# Mutating a helical minibinder against a YCII-related protein

The target is a bacterial YCII-related domain-containing protein.

Target sequence: MKYLCQVWFDGTRLDAMTKEEKHRLDSDSLGYDRDLMASGHMIHAEALQSPSAAVTVRVRNGETAVTDGPFIETKEYLGGFILIDAKDLNDAIRVAAGIPLAKLGAIEVRPIYSFGLEL

Its site has a helical part, running from K19 through H23, S27, L30 and R34 to M37, and a strand part that includes K2, I43 to E46, L83 and D85. The 90-residue binder lays helix 1 along the former and helix 2 mainly against the latter.

Starting binder: SELMKEVELEADFLIDYAEVIIAALINLIKRIKELKKAEEKGEDEEEIQEVKYKIKNLIEMIKRYFQNFFEAEEDFIELVEEYIEEEAKQ

Folding the sequences together gives this model.
């Protein structure tokens, strides 16, 4: 069953990190990617650029509006995602708990909608 | 030195990416073998498409890992050149 692990973290925590600490975090994150590939959980993972690179697009009455920045301005921001194939929600939670950034923010785990399933 | 520490950190980053690329290539071979088995056994089309989907995503991740590796390699070369120039001023 597919789950999206959305990685949220506090930008102020990240800004306070030393270069060495950021390198260790990156190293741990790459190591976890290898673990998830070996266990068969990994489908796809990407890191996102900062919210300063985001734009928000809305369409109202056929008119397109584009504003700079993320849709929701929050203390914690979406920094990446890991799409996994897990046995069940409990398995997905165990996977999410191992994500190195879980210690510095939160992982939102959401099941992938399957077309044709009763909702 | 401070600059040498930066060179060492960037070299470690290159090593980390090389290791994840190797793991991804090994996993890609495993998925291709899984697909071949599924096709030989006459597994249903949905299962075959699921394995193909996983292969496609893994290829995209491998492309990203290579891009990041070459960016880190460029940064590493620049740091080494800077270090050599600073040593030459001695």
């Amino acid at each position: 069953m597919k789950y999206l692990c959305q990685v949220w973290f506090d930008g102020t925590r990240l800004d306070a990190m030393t270069k060495e600490e950021k390198h260790r975090l990156d190293s741990d994150s790459l190591g976890y990617d290898r673990d998830l590939m070996a266990s068969g959980h990994m489908i796809h993972a990407e890191a996102l650029q900062s919210p300063s690179a985001a734009v928000t697009v809305r369409v109202r009455n056929g008119e397109t509006a584009v504003t700079d920045g993320p849709f929701i301005e929050t203390k914690e921001y979406l920094g990446g995602f890991i799409l996994i194939d897990a046995k069940d929600l409990n398995d997905a939670i165990r996977v999410a708990a191992g994500i190195p950034l879980a210690k510095l923010g939160a992982i939102e785990v959401r099941p992938i909608y399957s077309f044709g399933l009763e909702l | 030195s401070e600059l040498m520490k930066e060179v060492e950190l960037e070299a470690d980053f290159l090593i980390d990416y090389a290791e994840v690329i190797i793991a991804a290539l090994i996993n890609l071979i495993k998925r291709i073998k899984e697909l071949k088995k599924a096709e030989e056994k006459g597994e249903d089309e949905e299962e075959i498409q699921e394995v193909k989907y996983k292969i496609k995503n893994l290829i995209e991740m491998i492309k990203r890992y290579f891009q990041n590796f070459f960016e880190a390699e460029e940064d590493f070369i620049e740091l080494v050149e800077e270090y050599i120039e600073e040593e030459a001023k001695q």

All structures and binding effects here are computed, not measured. Each candidate is built from and compared with the incumbent, the best design so far. Mutations always refer to the binder.

## E6P + L9M + E50V + E60P

Computed binding goes down sharply with E6P + L9M + E50V + E60P. M9 keeps the packing of L9 on target K19 and H23 but loses a hydrogen bond to H23, and V50 gives up the salt bridge to target K2. Proline lacks a backbone amide hydrogen, so placing one in each helix may also destabilize the binder.

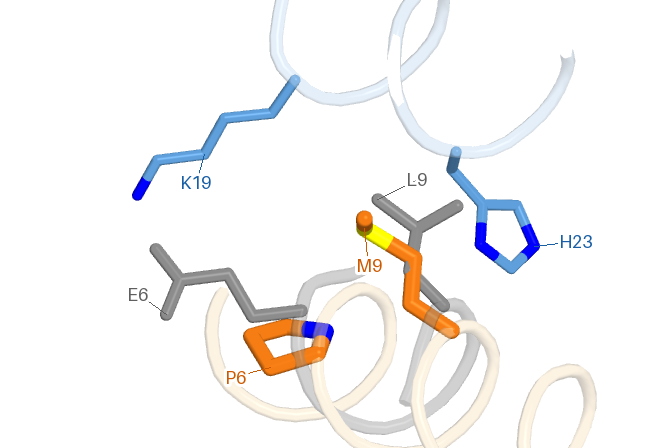
L9M and E6P near target K19 and H23, with old side chains gray, new ones orange and target residues blue. Only one of the repeated predictions is pictured each time, with dashes for its possible hydrogen bonds; only those that persist from model to model count as bonds in the text.

## Y53F + N57H

Y53F + N57H is expected to enhance affinity and becomes the incumbent. Both positions lie on helix 2. F53 packs against target K2 and I43, as tyrosine did, while H57 retains the packing on target I43 and H44 and the hydrogen bond to H44. With the same partners before and after, the contacts do not explain the gain, although shedding a hydroxyl may suit the nonpolar surface of I43.

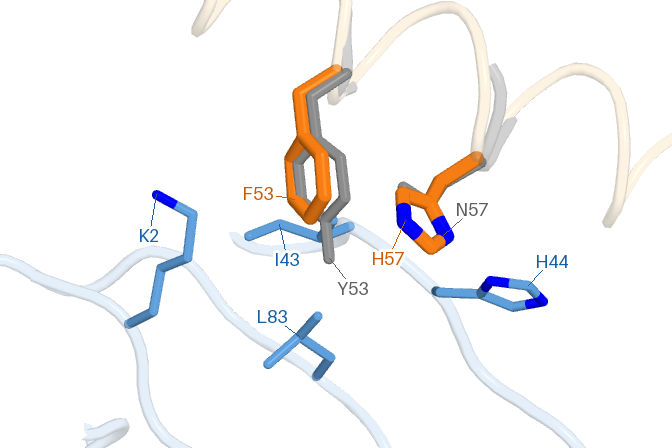
N57H and Y53F beside target K2, I43, H44 and L83.

## K5R + E6D + D12L + M61A

Predicted affinity decreases steeply for K5R + E6D + D12L + M61A, and no reliable complex emerges. In the incumbent, K5 and D12 only graze the target, E6 pairs with target K19, and M61 rests on target M42 and H44. Alanine cannot fill the space of methionine, a plausible cause among the four changes.

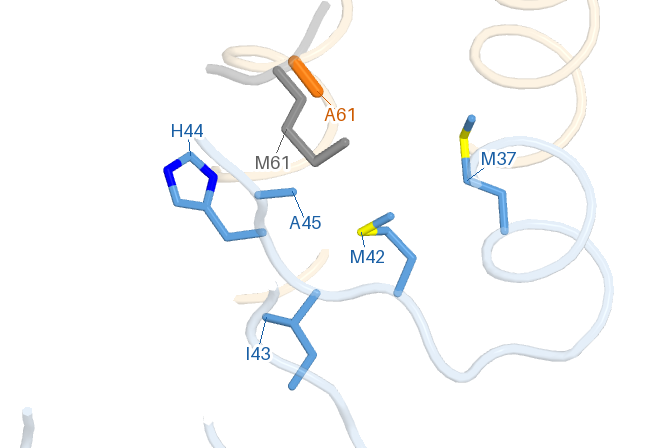
M61A with target M37, M42, I43, H44 and A45.

## D16Q + Y65W

D16Q + Y65W is expected to reduce affinity. On helix 1, Q16 exchanges a hydrogen bond to target S27 for one to R34. On helix 2, W65 packs against target D33 and M37 but lacks the tyrosine's hydrogen bond to D33. Tryptophan has no hydroxyl to offer that carboxylate, though either mutation could be responsible.

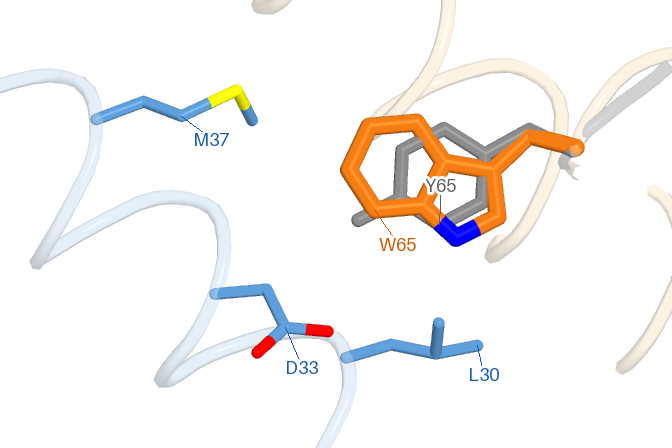
Y65W next to target L30, D33 and M37.

## E50Y + R64K

E50Y + R64K is predicted to be tolerated, without displacing the incumbent. E50 forms a salt bridge with target K2 but sits near the like-charged target D85. Tyrosine packs on both and hydrogen-bonds to D85, perhaps an even trade. K64 preserves the arginine's salt bridge to target E46.

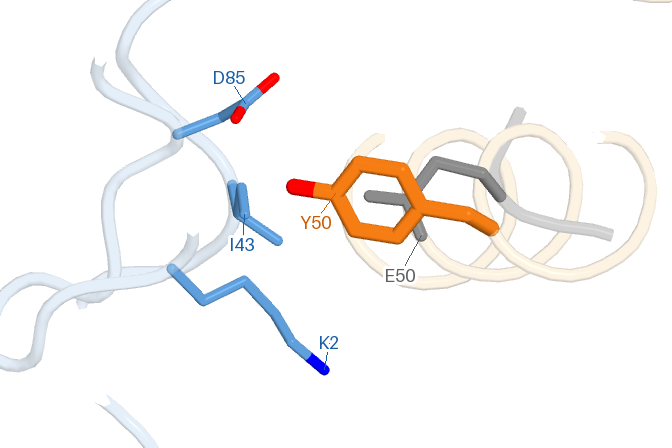
E50Y among target K2, I43 and D85.

## F13L + A23V + E50R + M61I

F13L + A23V + E50R + M61I is predicted to be severely damaging, leaving the binding mode uncertain. F13 and A23 had packed on target D26 and R34, respectively. R50 would bring positive charge toward target K2, and the branched I61 may fit poorly where flexible methionine lay against target M42 and H44.

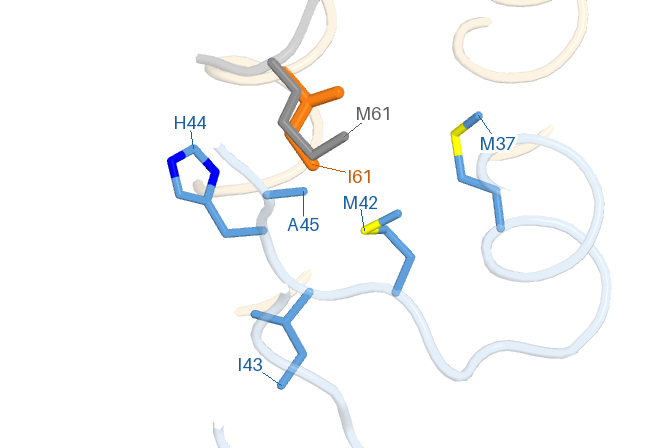
M61I alongside target M37, M42, I43, H44 and A45.

## D75E + E81K

Computed binding holds steady with D75E + E81K, so the incumbent stays. Neither helix 2 position makes lasting contact with the target before or after, which probably explains why even a charge reversal has little effect.

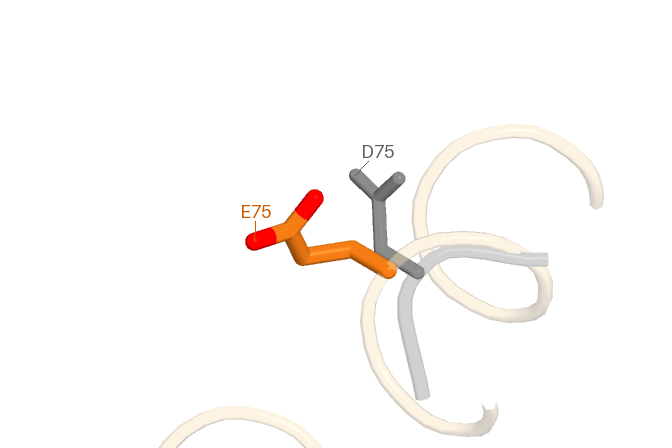
D75E, with no target residue close enough to draw.

## L9E + F53H

With L9E + F53H, predicted affinity decreases greatly. E9 loses the leucine's packing on target H23 and sits near the like-charged target E20. H53 no longer holds against target K2 and I43, suggesting that a smaller, more polar ring suits this patch poorly. The two effects cannot be separated.

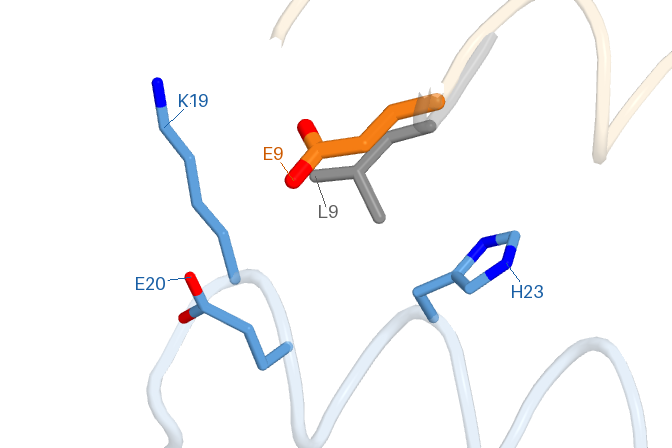
L9E near target K19, E20 and H23.

## L9D + D12E + F13I + R64K

Computed binding goes up with L9D + D12E + F13I + R64K, the new incumbent. D12 only brushed target H23, whereas the longer E12 hydrogen-bonds to target H23 and S27 and forms a salt bridge with R24. F13 packed on target D26, while I13 nestles among H23, D26, S27 and L30. K64 keeps the salt bridge to target E46 and adds a hydrogen bond to the A45 backbone.

D9 still packs on target H23 and lies near E20, so an acid here is compatible with a gain. Positions 12 and 13 are attractive explanations, but neither is tested alone.

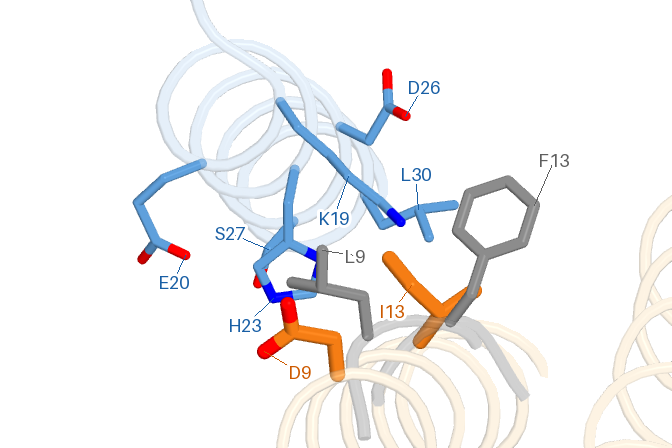
F13I and L9D against target K19, E20, H23, D26, S27 and L30.

## E6D + D16L

Predicted affinity is essentially unchanged by E6D + D16L, which is not kept. D6 maintains the salt bridge to target K19. L16 packs on target S27 and L30 as aspartate did, but cannot hydrogen-bond to S27, and binder E12 loses its bond to that serine too. A better nonpolar match to L30 may compensate.

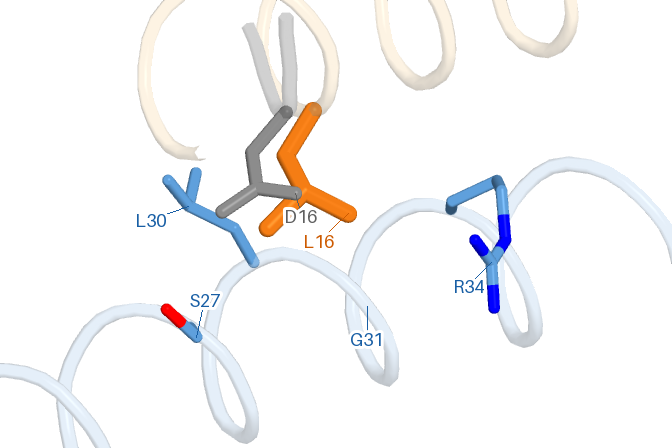
D16L with target S27, L30, G31 and R34.

## D9L + D16F

For D9L + D16F, computed binding goes down. L9 removes the charge near target E20 and makes a backbone hydrogen bond with target H23. F16 extends its packing to target G31, but binder E12 loses its salt bridge to target R24 and its hydrogen bond to S27. Since leucine at 16 is tolerated, the bulkier ring may be disturbing its neighbors.

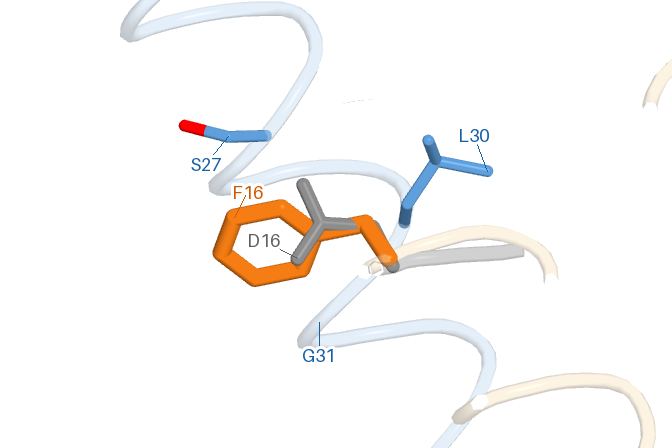
D16F over target S27, L30 and G31.

## V20A + M61Q

V20A + M61Q is expected to reduce affinity drastically, and its placement on the target is unresolved. In the incumbent, V20 packs on target D33 and R34, and M61 on target M37, H44 and A45. Shrinking one and making the other polar probably weakens nonpolar packing from both helices.

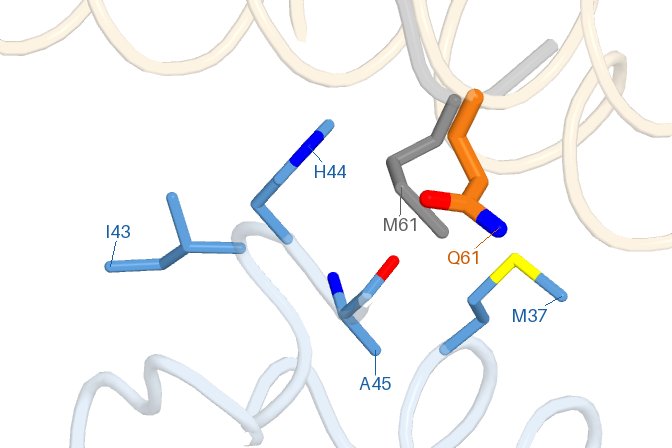
M61Q beside target M37, I43, H44 and A45.

## H57I + M61T

Predicted affinity decreases sharply with H57I + M61T, which yields no trustworthy pose. Isoleucine cannot reproduce the histidine's hydrogen bond to target H44, and threonine is shorter and more polar than the methionine that reached target M37 and A45. Both changes affect residues lying against H44.

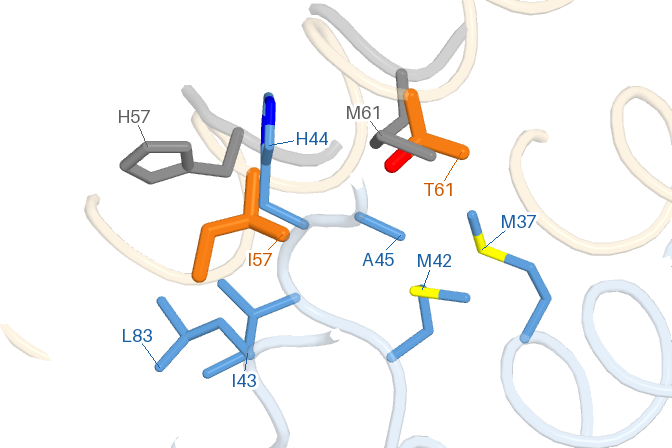
M61T and H57I, laid onto the earlier design's pose, with target M37, M42, I43, H44, A45 and L83.

## D16L + I32K + K54L + H57N

D16L + I32K + K54L + H57N is predicted to be neutral, leaving the incumbent in place. L16 again packs on target S27 and L30, and position 32 stays off the interface. L54 trades the salt bridge to target D85 for packing on I43, while binder R31 picks up D85, possibly offsetting the loss. N57 retains the hydrogen bond to target H44.

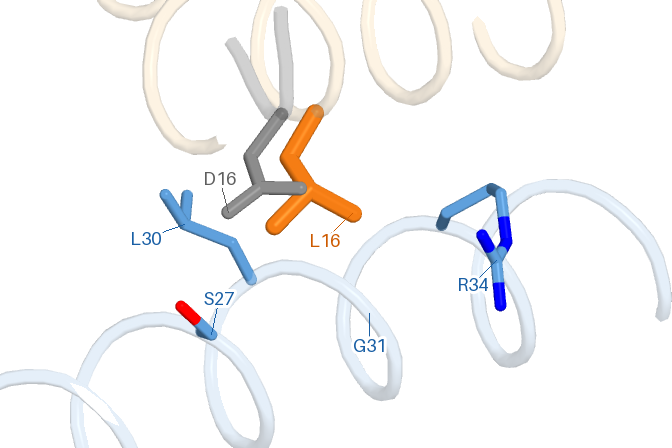
D16L near target S27, L30, G31 and R34.

## D9T + V20S

D9T + V20S is predicted to be highly damaging. T9 still touches target H23. S20 hydrogen-bonds to target R34 but loses the valine's packing on D33. Binder D16 gains a salt bridge to R34, while E6 loses target K19 and E12 loses its bond to target S27. A small polar residue at 20 may let helix 1 shift, though T9 could contribute.

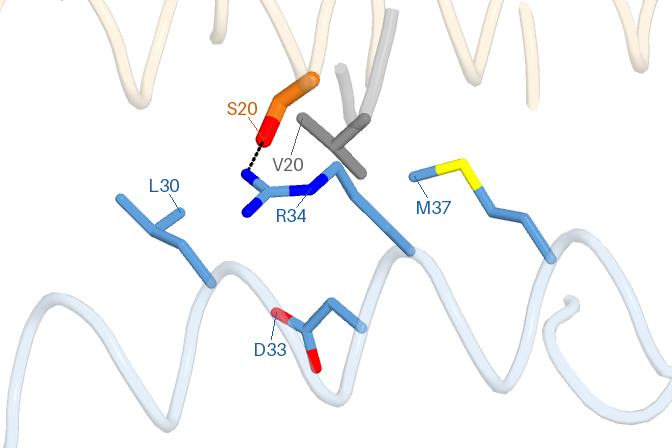
V20S with target L30, D33, R34 and M37.

## D16L + N27L + H57S + D75E

Computed binding stays level with D16L + N27L + H57S + D75E, and the incumbent remains. L16 packs as in the earlier candidates, and E75 is away from the target. L27 replaces a hydrogen bond to the target M37 backbone with packing on that residue. S57 hydrogen-bonds to target H44 and the I43 backbone, suggesting that polar contact matters more here than a ring.

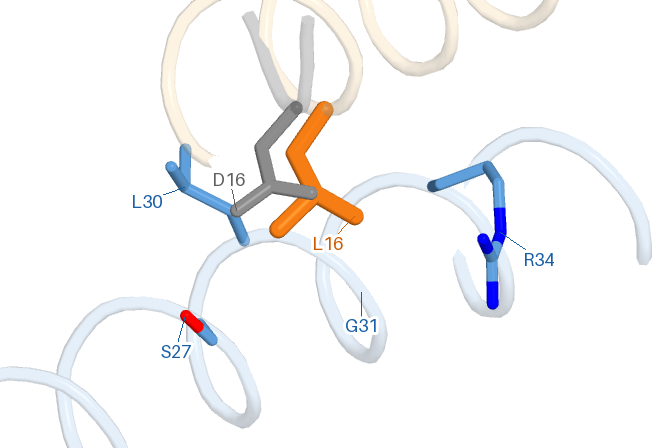
D16L beside target S27, L30, G31 and R34.

## The final design

The best design carries L9D + D12E + F13I + Y53F + N57H + R64K. Its predicted affinity is far above that of the start, and its interface is modelled with confidence.

Final binder: SELMKEVEDEAEILIDYAEVIIAALINLIKRIKELKKAEEKGEDEEEIQEVKFKIKHLIEMIKKYFQNFFEAEEDFIELVEEYIEEEAKQ

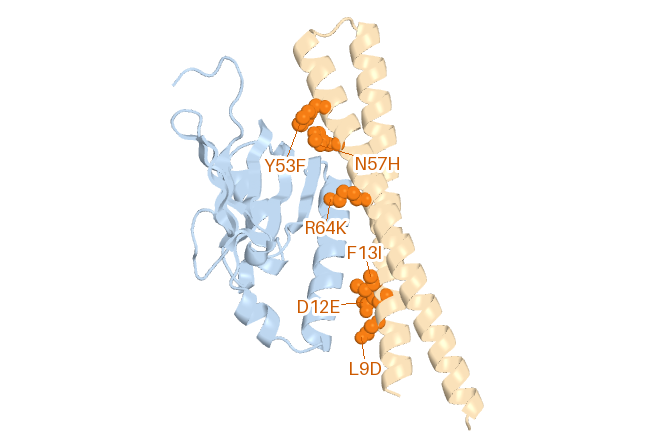
The final complex, target pale blue and binder pale orange, with side chains that differ from the start as orange spheres.

## What this target wants

Because the mutations come in groups, these preferences are inferences. Along helix 1, the predictions favor a glutamate at 12 reaching target H23, R24 and S27, isoleucine at 13 against target D26 and L30, and valine at 20 against target D33 and R34. Position 16 accepts aspartate or leucine, and position 6 either acid opposite target K19.

Along helix 2, they favor phenylalanine at 53 on target K2 and I43, a hydrogen-bonding residue at 57 for target H44, and methionine at 61 among target M37, H44 and A45. A basic residue at 64 suits target E46, and tyrosine at 65 suits target D33.

The predictions argue most consistently against replacing M61 or shrinking V20, since every candidate that does so fares much worse. With less evidence, they also disfavor helical prolines, histidine at 53, phenylalanine at 16 and tryptophan at 65.